The target is a thioredoxin domain-containing protein from Nannocystis.

Target sequence: MTAPDSRRRPVISAALSEADLSALQARFAAAAGAAPVLASAPSPDLAGSPVIDVTDATFQAEVVERSLHVPVIVDLWAAWCGPCSVLSPSLEWLAGEANGAWVLAKLNADENPRIGQMLGLQSIPMVVVVKGGQPVGAFTGVPKEPAIREWLSGLLDASAA

Starting minibinder sequence: GPPFRRFSPRQARRMAILMPLFFEAVKEMERAARSGSRRARRRRRRYERLYEEVLAALRRLSQ

Predicted structure:
């Protein structure tokens, strides 16, 4: 009864396969036609500020591409988020202390819903660390500043991989 | 307790593959929305479907 492809349809795998990812990439290439569309906008100002504001439109350049050169910590906040008023200043202080070892990118999740959707945002505050073009770690809530410092140190020292 | 999470190298790499696709879909949906032509509407719907597939994939990785 079960066809040769029954294992594909009733697959019990919880994870994406390499074939699934390749199929998505092929679907995008086909949708673009003969010439793929450029993905990146021009990079905004890369001045040495330890804290920058980013949006859905600038995230690829200011977070993903920047992270190839310096780690970027993304602070997803919203004006209605009381705990964000405690966490964000702690992150800003830590970014200043880091003295260029990493950059804090602040994103207003109410005004910029796409990044929250992409990252599976379920609660604010949320922080995501991006290094080498990859999200490498995250946390929610308002950990104490020394815990954040220790965690970031371990995460950022662990690898360039 | 504080929910510090570290993504595995496999998760991080797969997210990095999916993120450019997410941005492409958003960009193409927005570009197509600027035109009122029937072809632009078909292109928009195609990318809307791709957008949803990429989001579903990203959600599976986040869990």

Every structure and binding outcome here is a computed prediction, and none has been measured in an assay.

## Step 1: L50E+E53L

The binder's L50 rests against target R27 and F28, while its E53 forms a salt bridge with R27. Should we prioritize L50E+E53L?

No, predicted binding falls, and the starting design remains the current lead. E50 takes over the salt bridge and still touches F28, while L53 meets target L24. Moving the charge beside an aromatic ring may be a poor trade, though either substitution could be responsible.

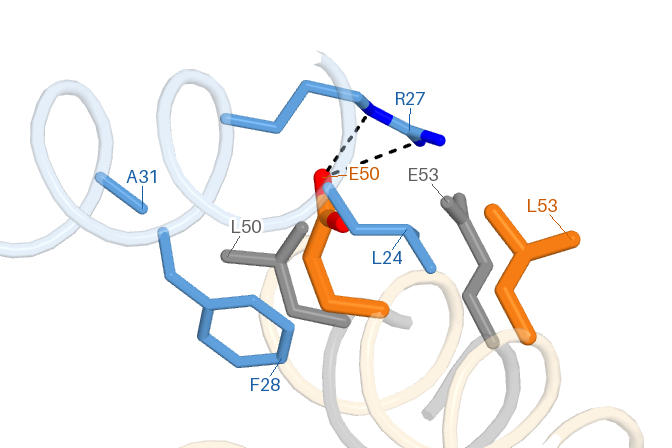
L50E+E53L near target L24, R27 and F28, with old side chains gray, new ones orange and target residues blue. Dashes in these pictures mark polar contacts in a single prediction; the description keeps to bonds found in a majority of the models.

## Step 2: R13A+L58R

Binder R13 only grazes target Q134, and binder L58 lies against target M118. Is binding lower or higher after R13A+L58R?

Neither: the prediction is essentially the same, so the pair is not kept. A13 still grazes Q134. R58 preserves the M118 packing and hydrogen-bonds to the target backbone at M118 and L119. Arginine's long carbon stem plausibly stands in for leucine.

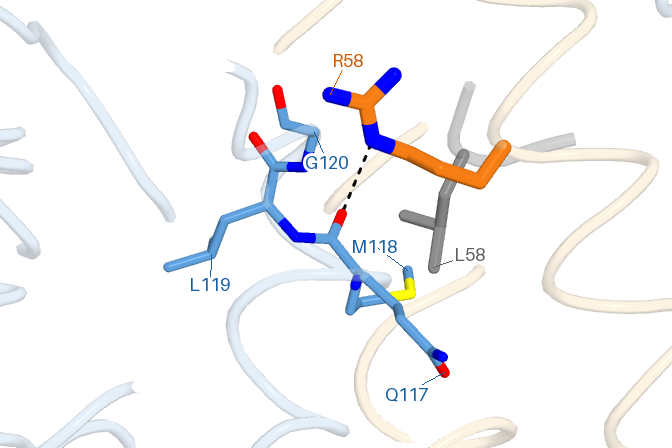
L58R beside target Q117, M118, L119 and G120.

## Step 3: L50R

Return to binder L50, which touches target R27 and F28. Does L50R improve recognition of the target?

No, modelled recognition worsens, and leucine stays. R50 still reaches F28 but puts its positive charge close to R27, so repulsion probably adds to the cost of replacing a nonpolar side chain.

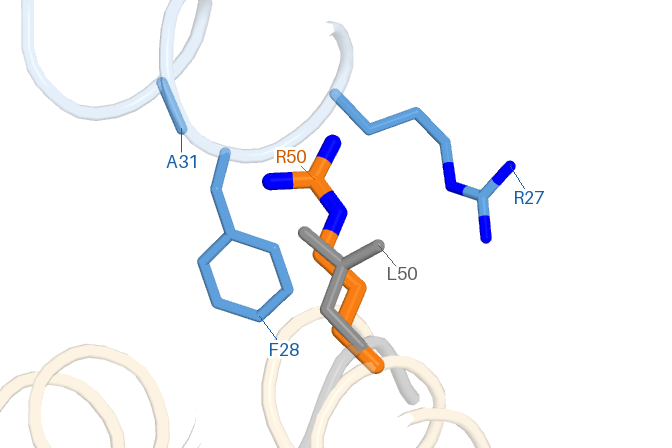
L50R beside target R27, F28 and A31.

## Step 4: F4M+K27R

On the binder's strand, F4 nestles among target F139, P143, A147, I148 and W151. In its first helix, K27 hardly reaches the target. What should we expect from F4M+K27R?

Probably unchanged binding, so the current lead stands. M4 keeps all those neighbours except I148, and binder R27 hydrogen-bonds to target Q60. Flexible, nonpolar methionine seems adequate for this patch, although the new bond could mask a small loss.

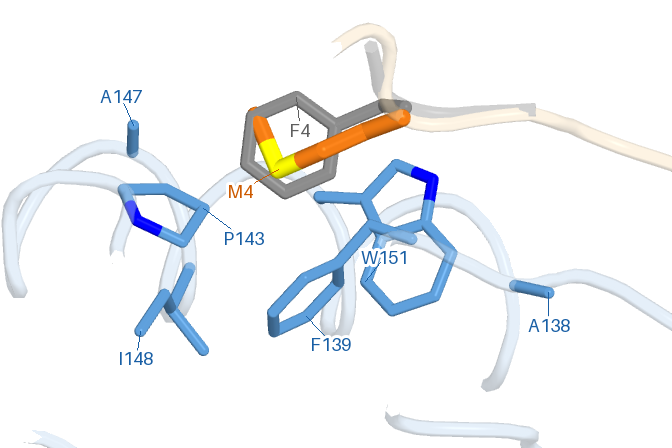
F4M among target F139, P143, A147, I148 and W151.

## Step 5: F7Y+A12R

Binder F7, in a loop, lies along target P135 through A138 and shares a backbone hydrogen bond with V136. Binder A12, in the first helix, touches target Q134. Does F7Y+A12R cost us anything?

No, it gains predicted binding and becomes the current lead. Y7 keeps the backbone bond and the packing from P135 to G137, while R12 reaches both Q134 and V136. The longer side chain may cover this target strand better, but neither substitution can take the credit alone.

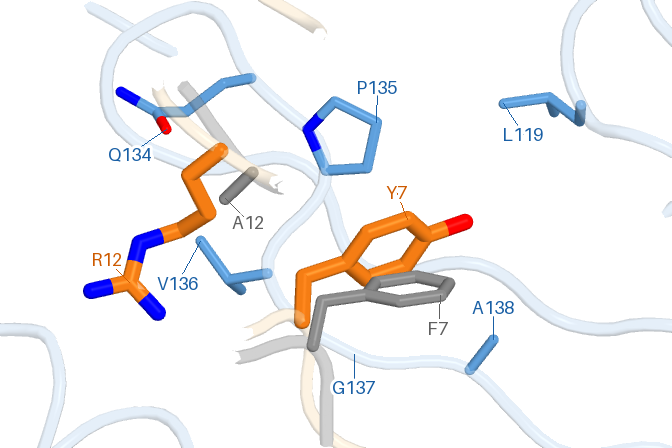
F7Y+A12R along target Q134 through A138.

## Step 6: R60I

Late in the binder's second helix, R60 hydrogen-bonds to the backbone of target A14, touches L16 and forms a salt bridge with D20. Is R60I worth prioritizing?

No, predicted binding falls sharply, and R60 stays. The variant cannot be placed reliably on the target. Isoleucine's side chain can make neither polar interaction, which suggests that they help secure this end of the helix.

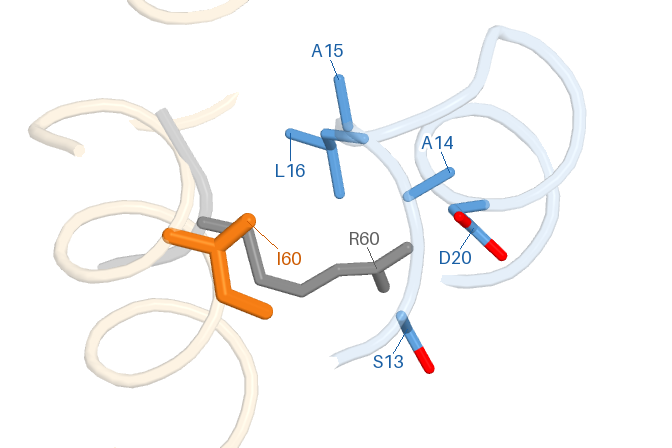
R60I overlaid on the current lead's pose, near target A14, L16 and D20.

## Step 7: L50D

In the current lead, L50 leans on target F28. Does L50D leave binding lower or higher?

Lower, by prediction, so it is dropped. D50 forms a salt bridge with target R27 and still touches F28, but binder Y47 loses its contact with that ring. Glutamate, arginine and aspartate have now all appeared here in poorer designs, so nonpolar packing probably matters more than either charge.

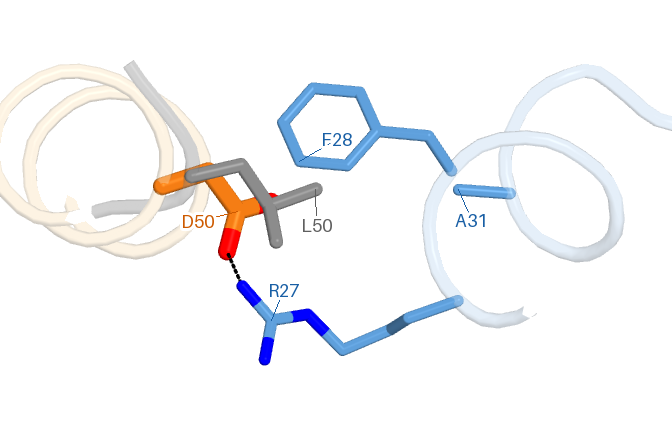
L50D beside target R27, F28 and A31.

## Step 8: R14K+L58Q

Binder R14 touches target L16 and L21 and hydrogen-bonds to the L16 backbone, while binder L58 meets target M118. Does R14K+L58Q confer better recognition?

No, computed recognition is far worse, and the pair is discarded. No dependable pose emerges. Lysine keeps the charge but lacks arginine's broad hydrogen-bonding group, and glutamine may cover M118 less well than leucine or arginine does. We cannot separate the two effects.

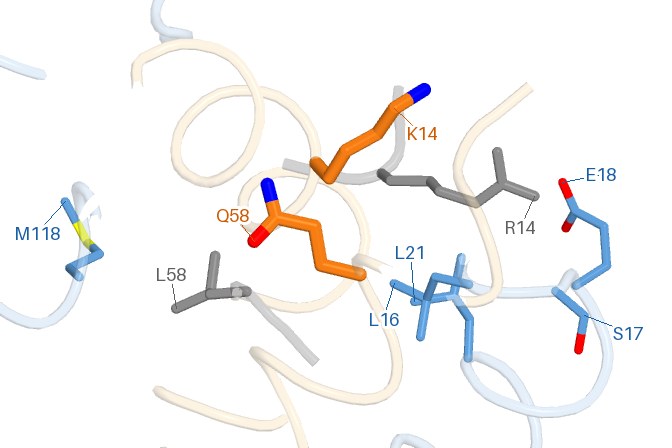
R14K+L58Q overlaid on the current lead's pose, near target L16, E18, L21 and M118.

## Step 9: F23I+A25L

In the binder's first helix, F23 spans target F59, Q60, V64, I115 and M118, and A25 touches target F28. What is the expected outcome of F23I+A25L?

Binding is probably unchanged, and we keep the current lead. I23 reaches only Q60 and M118, while L25 stays on F28. The larger leucine might offset the smaller isoleucine, but the contacts do not establish that.

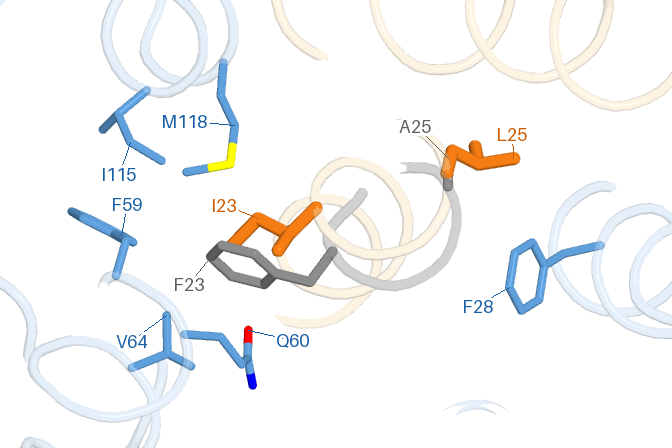
F23I+A25L with target F28, F59, Q60, V64, I115 and M118.

## Step 10: E53M

From the binder's second helix, E53 pairs with the opposite charge of target R27. Is there a price for E53M?

Yes, a large loss of predicted binding, so E53 stays. The variant has no trustworthy placement on the target. Methionine is similar in length but uncharged, which points to the missing salt bridge as the likely cause.

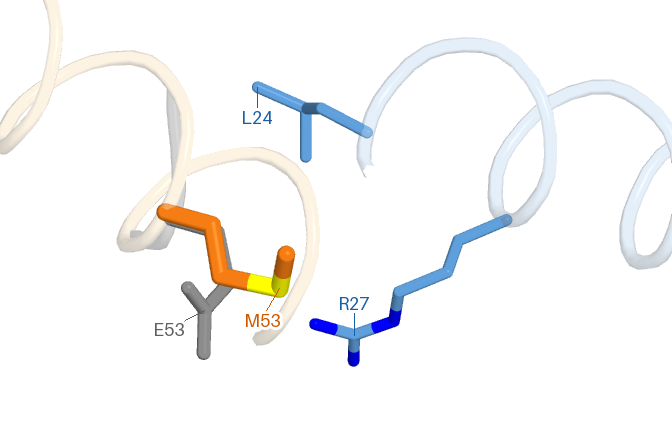
E53M overlaid on the current lead's pose, near target L24 and R27.

## Step 11: L21F

The binder's own L21 fits against L24, Q25 and F28 on a target helix. Should L21F move up our list of binders to make?

No, modelled binding drops steeply, and leucine is retained. With no reliable pose, we can only infer the reason: a larger, rigid ring may not fit where the helices meet, even though it is also nonpolar.

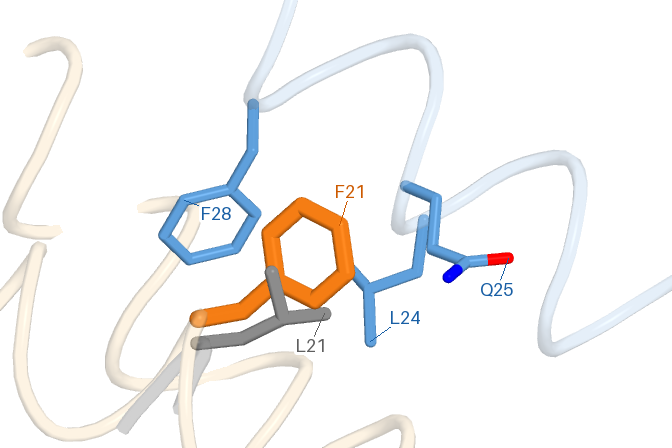
Binder L21F overlaid on the current lead's pose, near target L24, Q25 and F28.

## Step 12: E30Q

Binder E30 makes only glancing contact with target R114. Does binding go up or down with E30Q?

Neither: it is predicted to stay about level, and the current lead is unchanged. Q30 has no consistent target contact. A charge at this fringe of the interface apparently contributes little.

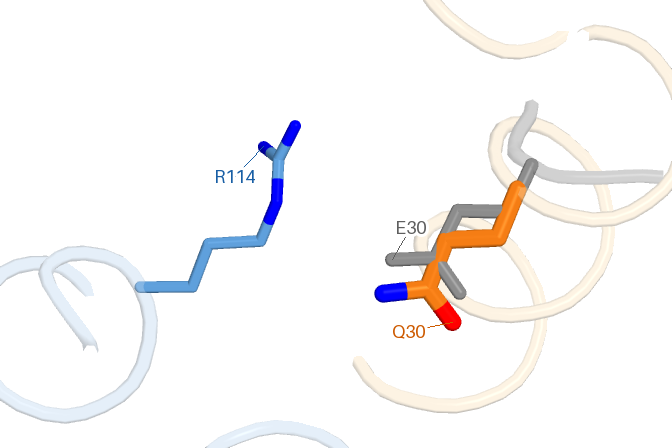
E30Q near target R114.

## Step 13: E53H

Consider again binder E53 and its salt bridge to target R27. Does E53H help the binder recognize the target?

No, predicted recognition is much poorer, and we keep glutamate. Again no convincing pose appears. Histidine is polar but supplies no negative charge. Together with the methionine result, and the leucine paired with L50E, this suggests that the position needs an acid.

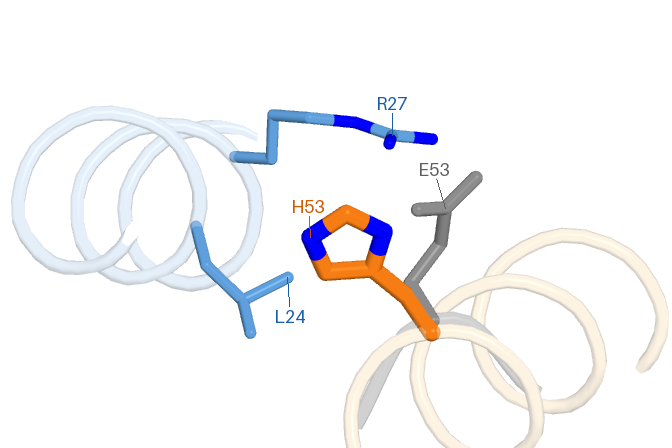
E53H overlaid on the current lead's pose, near target L24 and R27.

## Step 14: Y7F+F23Y

Binder Y7 follows target P135 through G137, while binder F23 contacts target F59, Q60, V64, I115 and M118. What do we expect of Y7F+F23Y?

Probably greatly diminished binding, so neither is adopted. F7 makes the same contacts as in the starting design, but Y23 retains only Q60. A hydroxyl may be harder to accommodate in this mostly nonpolar patch than isoleucine is, although the pairing leaves the blame uncertain.

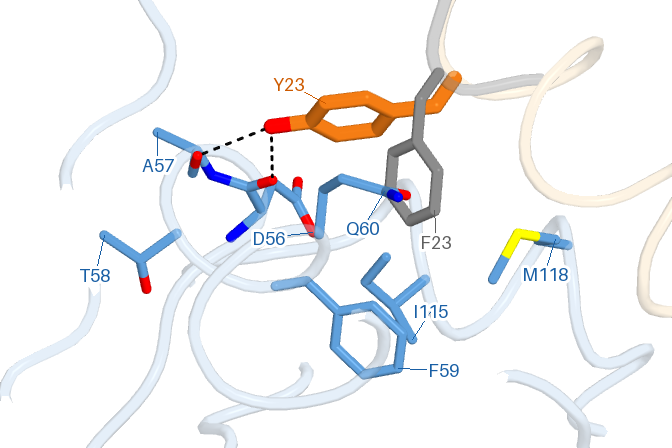
F23Y near target F59, Q60, I115 and M118.

## Step 15: R13Y+Y51T

Binder R13 brushes target Q134, and Y51, in the binder's second helix, hydrogen-bonds to target R114 and Q117. Do we give anything up with R13Y+Y51T?

Yes, a great deal of predicted binding, and the pair is set aside. Y13 merely skims target E18, and T51 scarcely reaches target F28. Binder R60 also loses its salt bridge to target D20. Threonine is probably too short to replace tyrosine's hydrogen bonds, though R13Y may contribute.

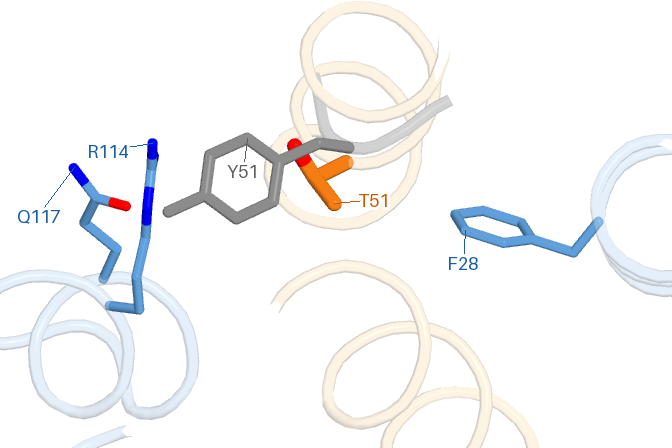
Y51T with target F28, R114 and Q117.

## Step 16: P20E

P20 sits within the binder's first helix and has no lasting contact with the target. Would you prioritize P20E?

You should: predicted binding rises, and this becomes the current lead. E20 has no lasting target contact either, and the small shifts elsewhere do not explain the gain. Proline lacks the backbone hydrogen that helical bonding needs, so replacing it may steady the helix that presents binder L21, F22 and F23.

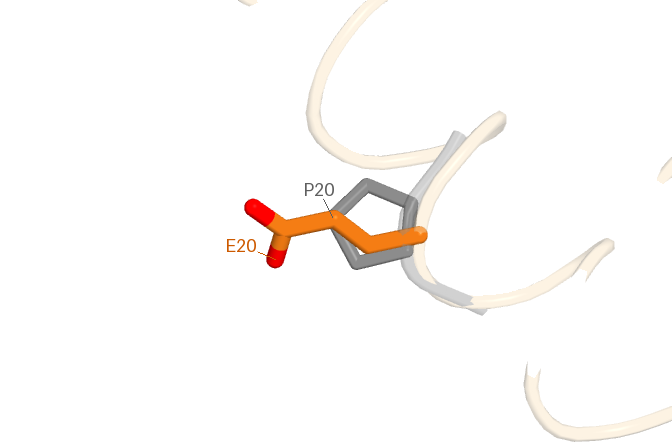
P20E on the binder, with no target residue close enough to draw.

## Step 17: P2R+S62R

Near the binder's two ends, P2 touches target P143, while S62 makes no persistent contact. Is binding lower or higher with P2R+S62R?

Much lower in the prediction, so the current lead stands. The binder adopts a different pose, in which R2 grazes target G96 and N99 and R62 finds no steady partner. Lost proline packing or extra positive charge on an arginine-rich binder might be responsible, but the contacts do not settle it.

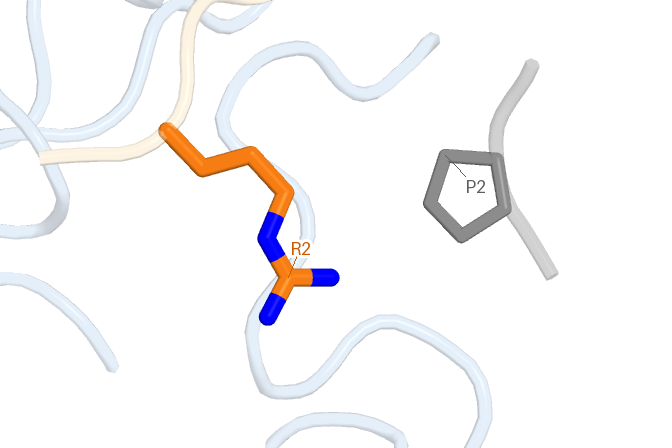
P2R with the earlier binder overlaid on the new pose, and no target residue close enough to draw.

## What this target wants

The best design carries F7Y+A12R+P20E. It is predicted to bind far better than the start, and its interface is modelled with confidence.

Final sequence: GPPFRRYSPRQRRRMAILMELFFEAVKEMERAARSGSRRARRRRRRYERLYEEVLAALRRLSQ

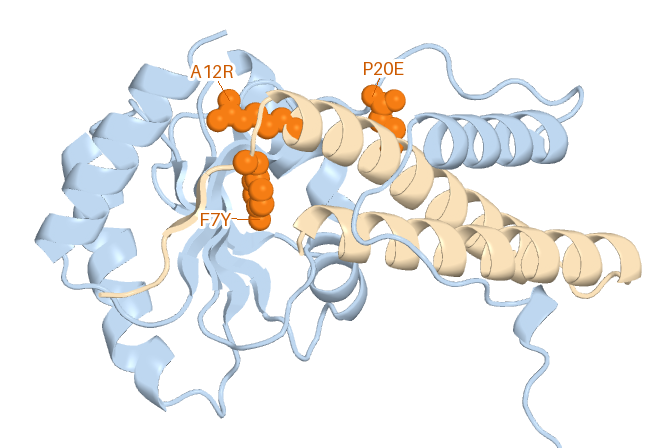
The final complex, with the target pale blue, the binder pale orange and the side chains of F7Y+A12R+P20E as orange spheres.

The predictions favor a binder that pairs its backbone with the target strand at V136 and A138, with Y7 and R12 together covering that strand and a sizeable nonpolar residue, phenylalanine or methionine, at position 4. On the binder's helices, they favor leucines at 21 and 50 against target F28, and a nonpolar side chain at 23 near target M118. Glutamate is preferred to proline at 20, perhaps for the sake of the helix itself.

Around this core, the predictions favor specific polar partners: binder E53 for target R27, and binder R60 for target D20. Binder R14 and Y51 also look worth keeping, though that evidence comes from paired substitutions.

They disfavor either charge at binder position 50, phenylalanine at 21 and loss of the acid at 53. Less certainly, they disfavor tyrosine at 23 and added arginines at both ends. A new salt bridge or hydrogen bond does not by itself promise better predicted binding, especially when it replaces a well-placed nonpolar side chain.